User: What surface does this nanobody cover on small ribosomal subunit protein uS15?

Target: MSTTVVKPEIIAQYKTHDKDTGSSEVQVALLTARINHLTEHLRTHRKDFHSRRGLLQMASRRRKLLDYLKKHDLPKYTELLQKLNLRK

Starting nanobody: EVQLVESGGGLVQPGGSLRLSCAASGFTLDIWDVSWVRQAPGKGLEWIGVIYGDGNTDYNPSLKSLVTISRDNSKNTLYLQMNSLRAEDTATYYCARIDPFLLQGPDYGYDIWGQGTTVTVSS

Structure prediction before any mutation:
Amino acid sequence: MSTTVVKPEIIAQYKTHDKDTGSSEVQVALLTARINHLTEHLRTHRKDFHSRRGLLQMASRRRKLLDYLKKHDLPKYTELLQKLNLRK
Amino acid sequence: EVQLVESGGGLVQPGGSLRLSCAASGFTLDIWDVSWVRQAPGKGLEWIGVIYGDGNTDYNPSLKSLVTISRDNSKNTLYLQMNSLRAEDTATYYCARIDPFLLQGPDYGYDIWGQGTTVTVSS
Repeated sequence: MSTTVVKPEIIAQYKTHDKDTGSSEVQVALLTARINHLTEHLRTHRKDFHSRRGLLQMASRRRKLLDYLKKHDLPKYTELLQKLNLRK
Repeated sequence: EVQLVESGGGLVQPGGSLRLSCAASGFTLDIWDVSWVRQAPGKGLEWIGVIYGDGNTDYNPSLKSLVTISRDNSKNTLYLQMNSLRAEDTATYYCARIDPFLLQGPDYGYDIWGQGTTVTVSS
């Protein structure tokens, strides 16, 4: 699979914020799409340890970015969770 | 019943070493991925590393030179070897099983936690 590229429609949806949080929101959205895709793969390939390792790495990176957003822009963090359906 | 039980914690002097154990029951470590995490008093969780079902490991880069995770499949037990311990390594240490489908959500993705074992590093 080729490397994932930043999609213009995702960038446009999240470009309204300042430079400190803009990259984080875009990266969270892209990681969420990748995580969802890889999780669907794992439903039928549960012993694919390489993919499970990649999933853990992406989820960890997304968690760090979400923690940054929560600390620096709580309303944006809450909005992003709802837009991406990441509520608990 | 599915359980993880940590042991081996205690008081250790700075510069010392300690090996923690995590005994698994109700599931096998050669199928599931399990992490070591720690929580210092008054702090959040810090990921130490993971051992995957196939035996591969990944570590927190800031801790990689100080820790080693290993596994004994015949005892269904994983280990955390810690070296050159410092006061900042004082914490409760947990092993926690990863459910890959919980990783879709915003949390850490751990479905089974041990009770923890406490390590105190003090001169």

Advisor: It covers a mostly helical face where arginines flank hydrophobic patches. All structures and binding effects here are predictions, not experimental findings. Numbering is sequential along each chain, with no antibody scheme.

User: In the binder's CDR3, P106 touches target R63 and L86, and D107 pairs with target K88. Verdict on P106Y with D107Y?

Advisor: Predicted neutral, so the start remains the working design. Y106 reaches target R62 and R87, while Y107 lies against R63, L66 and K88 and hydrogen-bonds to Y77. These contacts may only offset the lost salt bridge.

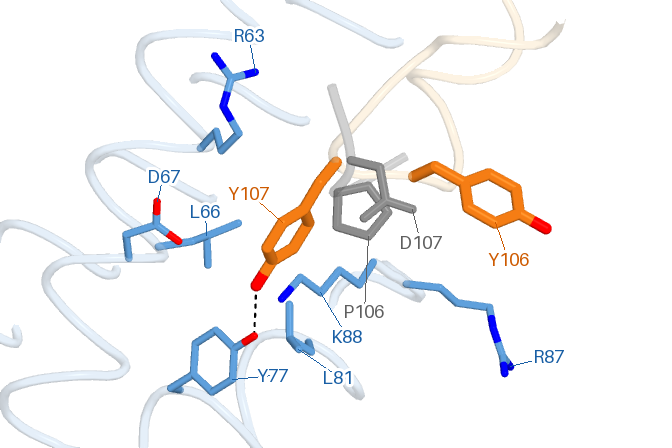
P106Y and D107Y near target R63, Y77 and K88, with old side chains gray, new ones orange and target residues blue. Here and below, any dashes link polar atoms that lie close in one sampled model; a bond that most other predictions lack is treated as absent in the text.

User: D33 in CDR1 pairs with target R52, and Y52 in CDR2 rests on target R53 and L56. What's the binding outcome of D33E with Y52W?

Advisor: A large predicted reduction. No reliable pose emerges, so contacts cannot explain it, though tryptophan may be too bulky here.

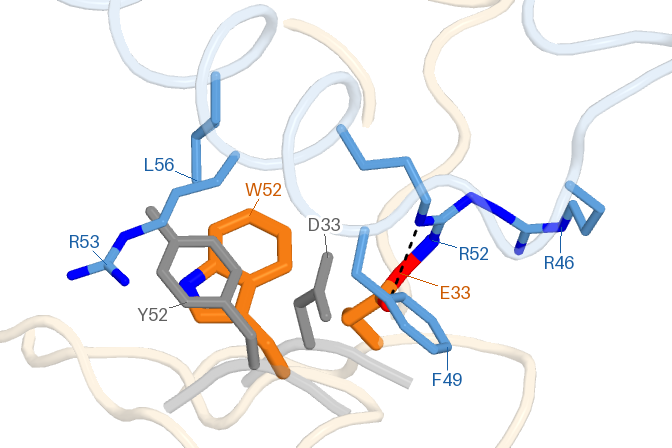
D33E and Y52W near target R52, R53 and L56.

User: The backbone of CDR1's I31 bonds to target R52, and CDR3's P100 grazes target L55. I31D with P100I: gain, loss, or wash?

Advisor: A predicted gain, and both changes enter the working design. D31 adds a salt bridge to target K47, and I100 settles against target L42 and R52. Charge pairing, fuller packing or both may be responsible.

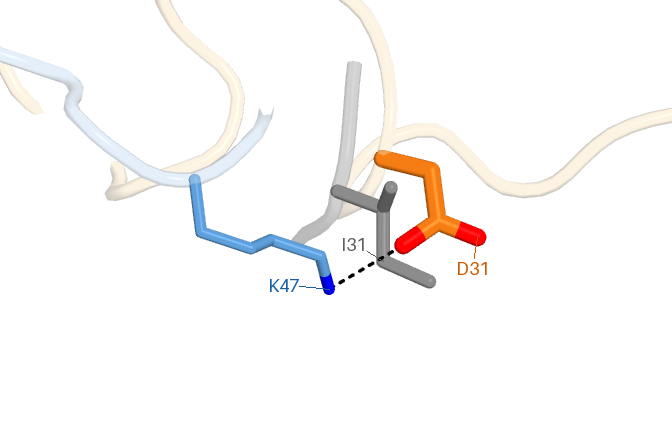
I31D beside target K47.

User: CDR3's Q104 touches target T39 and hydrogen-bonds to N36 and R43, while P106 rests on target L86. Is the Q104G, P106G variant stronger or weaker than the working design?

Advisor: Neither; its predicted binding is about equal, and it is not kept. Those side-chain contacts vanish, but backbone bonds to target R62 and R63 persist. A new one from binder G105 to target R87 may compensate.

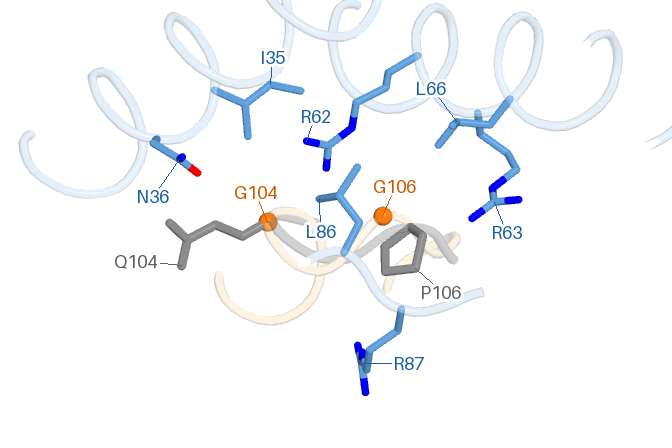
Q104G and P106G near target N36, R62 and L86.

User: In CDR2, G53 skims target F49 and N56 skims target R53. Verdict on G53Y with N56L?

Advisor: Strongly detrimental in the prediction. The complex has no dependable arrangement, so crowding by the larger side chains is only a guess.

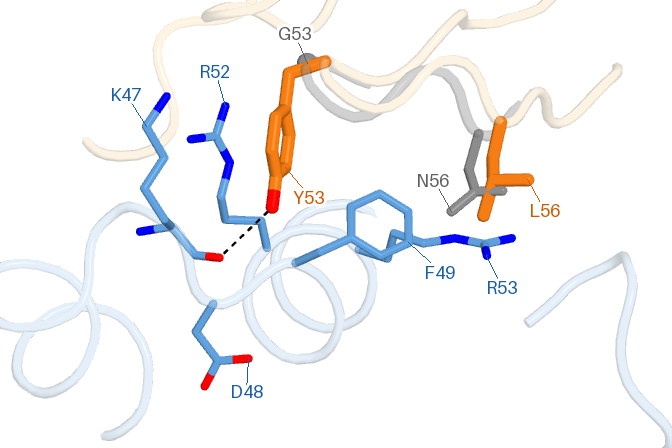
G53Y and N56L near target F49 and R53.

User: Binder I100 meets target L42 and R52, and P106 meets target R63 and L86. What's the outcome of I100P with P106L?

Advisor: No meaningful predicted shift, so the working design stands. P100 makes only glancing contact, while L106 adds target L81. A loss and a gain in packing may cancel.

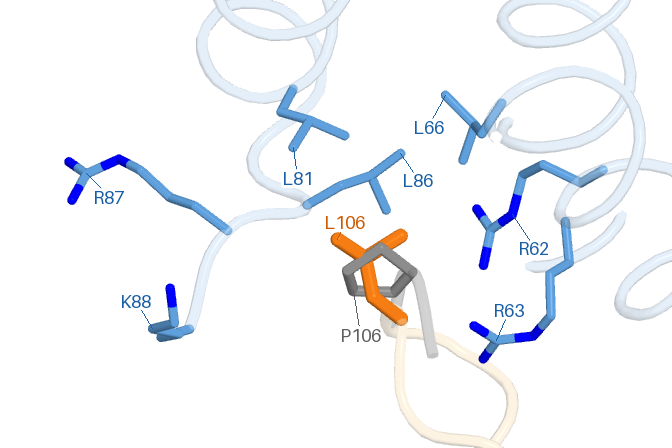
P106L near target L81 and L86.

User: CDR2's D54 leans on target F49, and Q104 bonds to target N36 and R43. D54Y with Q104S: gain, loss, or wash?

Advisor: A predicted loss. Y54 still meets target F49, but S104 keeps only its backbone bond to target R62. Serine is probably too short for glutamine's partners, although this step does not isolate it.

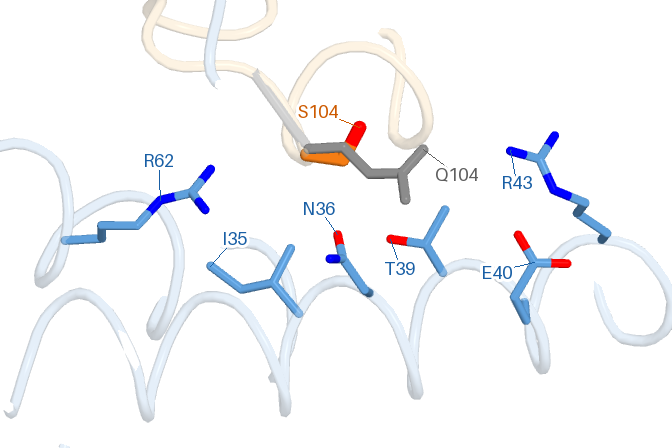
Q104S near target N36, T39 and R43.

User: Back to binder G53 and N56, which brush target F49 and R53. Does G53A with N56L make a stronger binder or a weaker one?

Advisor: Neither, as modelled, and the pair is set aside. A53 sits against target F49 and L56 against target R53, whose salt bridge moves from binder D58 to D54. Only position 53 differs from the G53Y step, which implicates tyrosine there, probably through its size.

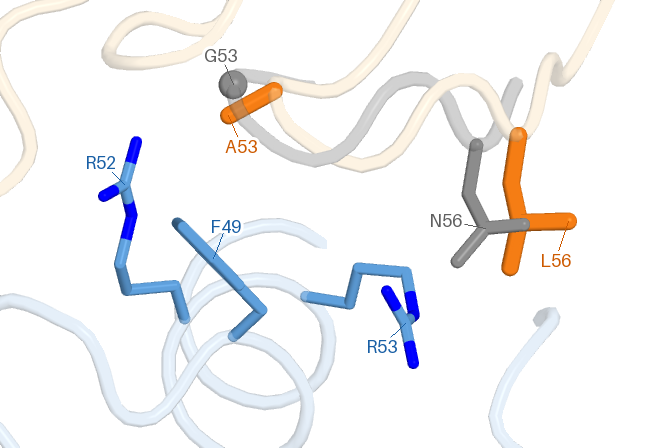
G53A and N56L near target F49, R52 and R53.

User: In CDR3, F101 covers target T39, L42, R43 and R46, and L103 covers target L55, L56 and A59. Verdict on F101K with L103W?

Advisor: Predicted detrimental. K101 finds no lasting contact, and W103 loses target L55 and the backbone bond to R62. Lysine plausibly suits this arginine-lined patch poorly, and tryptophan may displace the loop.

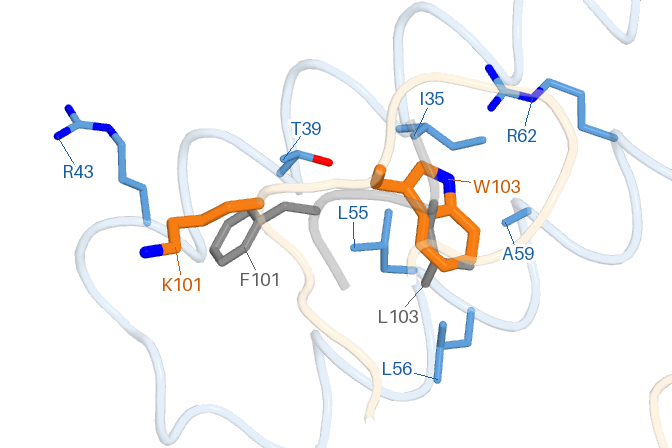
F101K and L103W near target T39, R43 and L56.

User: Binder D33 pairs with target R52, and G53 hardly reaches target F49. What comes of D33Y with G53Q?

Advisor: A reduction in predicted binding. Y33 spreads over target R52, R53 and L56 without the salt bridge, and Q53 holds no partner. The packing may not repay the lost charge pairing, though CDR2 also loses contact with target F49 and Q57.

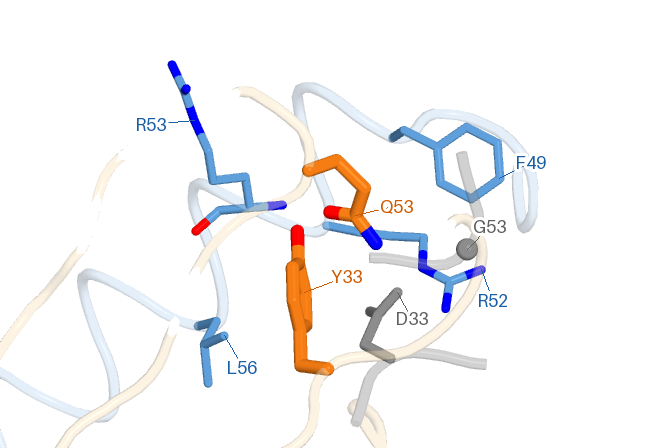
D33Y and G53Q near target F49, R52 and L56.

User: Binder Y52 lies on target R53 and L56, and Q104 engages target N36, T39, R43 and R62. Y52E with Q104Y: gain, loss, or wash?

Advisor: A large predicted loss. E52 forms a salt bridge with target R53, but Y104 leaves glutamine's site for target K88. That displacement seems the likelier cause.

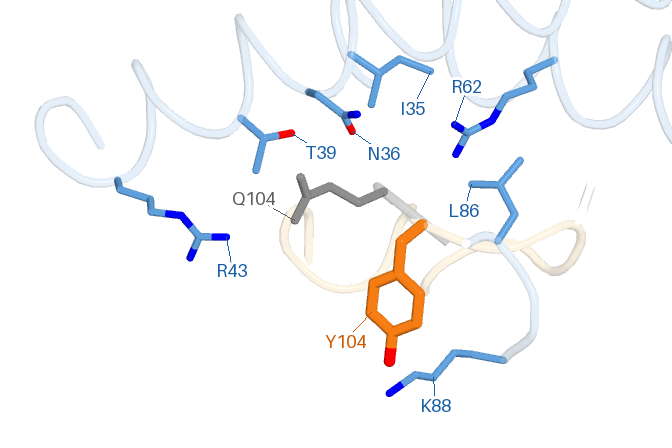
Q104Y near target N36, R43 and K88.

User: Binder P106 contacts target R63 and L86, and D107 now just rests against target K88. Is the P106L, D107G variant stronger or weaker?

Advisor: A stronger binder in the prediction, and it becomes the working design. L106 nestles among target L81, L86, R87 and K88, while G107 takes over the backbone bond to target R63. Glycine's flexibility may help leucine reach the hydrophobic patch.

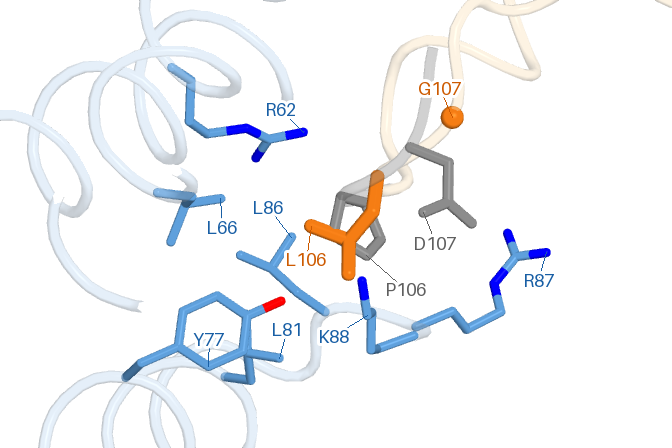
P106L and D107G near target L81, L86 and K88.

User: With binder L106 on that patch and G107 bonded to target R63, what's the verdict on L106W with G107W?

Advisor: Detrimental, as computed. W107 contacts a broad area including target L66, Y77 and L81, but W106 loses target L81 and L86, and binder Q104 releases target N36. The large rings may distort the loop.

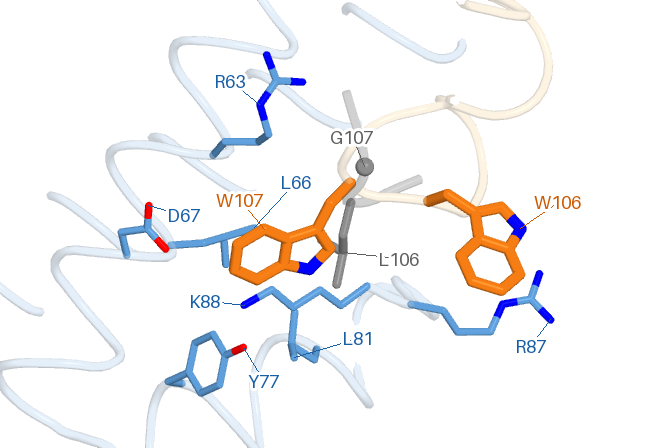
L106W and G107W near target L66, Y77 and L81.

User: Binder Q104 bonds to target N36 and R43, and G107 to target R63. What's the outcome of Q104S with G107W?

Advisor: A large predicted reduction. S104 retains only the backbone bond to target R62, and W107 scarcely meets target R63. The loop probably loses support at both positions.

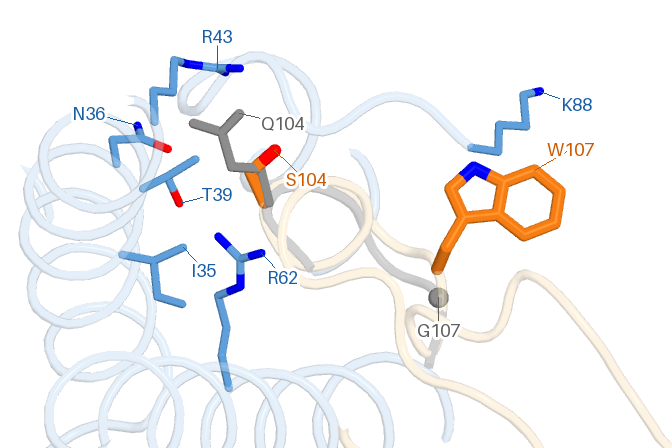
Q104S and G107W near target N36, R43 and K88.

User: Binder D33 pairs with target R52, and Y52 now touches only target R53. D33E with Y52E: gain, loss, or wash?

Advisor: A predicted gain, and both join the working design. E33 keeps its salt bridge and reaches target L56. E52 pairs with target R53, as does binder D54 in place of D58. Acids appear to suit these arginines, suggesting that Y52W and Q104Y drive the losses in their earlier pairings.

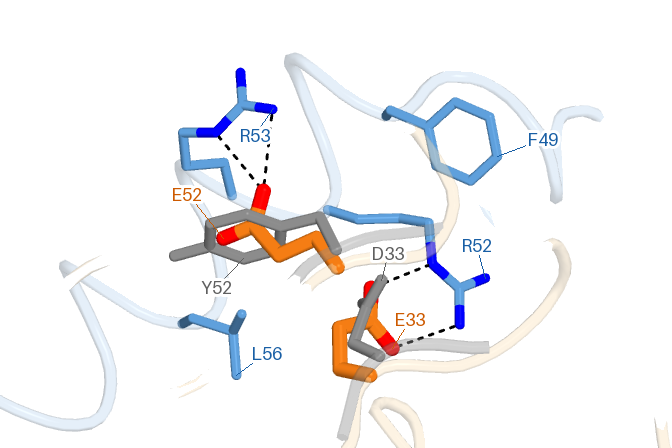
D33E and Y52E near target R52, R53 and L56.

User: Binder Q104 still holds target N36 and R43, and G107 holds target R63. Is Q104S with G107D stronger or weaker?

Advisor: Predicted weaker. D107 preserves the backbone bond to target R63, while S104 again lacks glutamine's side-chain contacts. Their loss may matter, but the neutral Q104G pair shows that they are not always required.

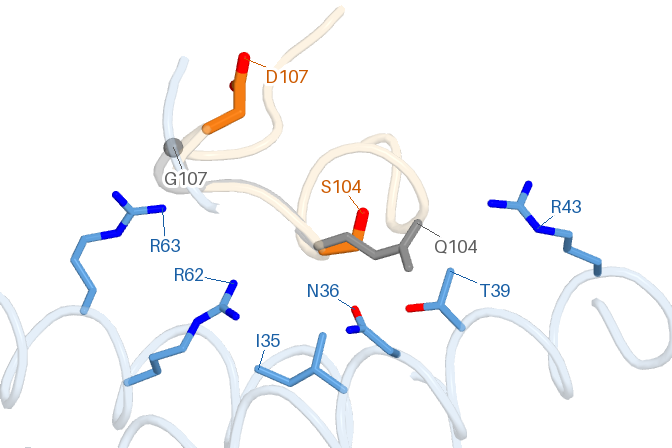
Q104S and G107D near target N36, R43 and R63.

User: Which design is best overall?

Advisor: The one carrying I31D, D33E, Y52E, P100I, P106L and D107G. It is predicted to bind far better than the start, with a confidently modelled interface.

Its sequence: EVQLVESGGGLVQPGGSLRLSCAASGFTLDDWEVSWVRQAPGKGLEWIGVIEGDGNTDYNPSLKSLVTISRDNSKNTLYLQMNSLRAEDTATYYCARIDIFLLQGLGYGYDIWGQGTTVTVSS

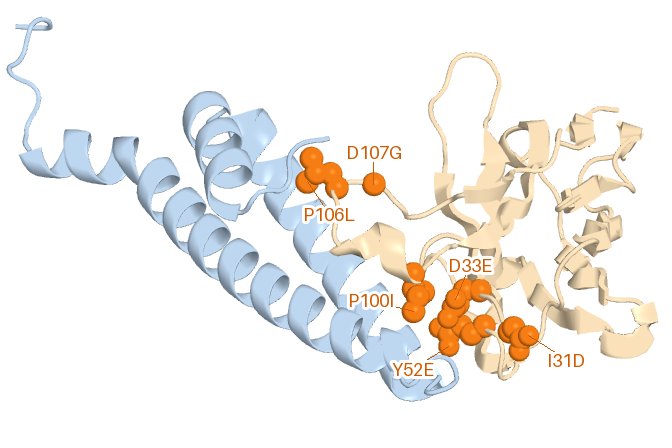
The whole complex, target pale blue and binder pale orange, with side chains that differ from the start as orange spheres.

User: What does this target want from a binder?

Advisor: The predictions favor acids at binder positions 31, 33 and 52, facing target K47, R52 and R53. In CDR3 they favor hydrophobic side chains: I100 and F101 around target L42, L103 on target L56 and A59, and L106 on target L81 and L86. Glutamine at 104 supplies hydrogen bonds to target N36 and R43, while the loop's backbone, including G107, engages target R62 and R63.

Because the changes come in pairs, individual credit is mostly inferred. Still, the predictions argue against tryptophan at 52, 103, 106 or 107, large residues at 53, lysine at 101, tyrosine at 33, and serine or tyrosine at 104.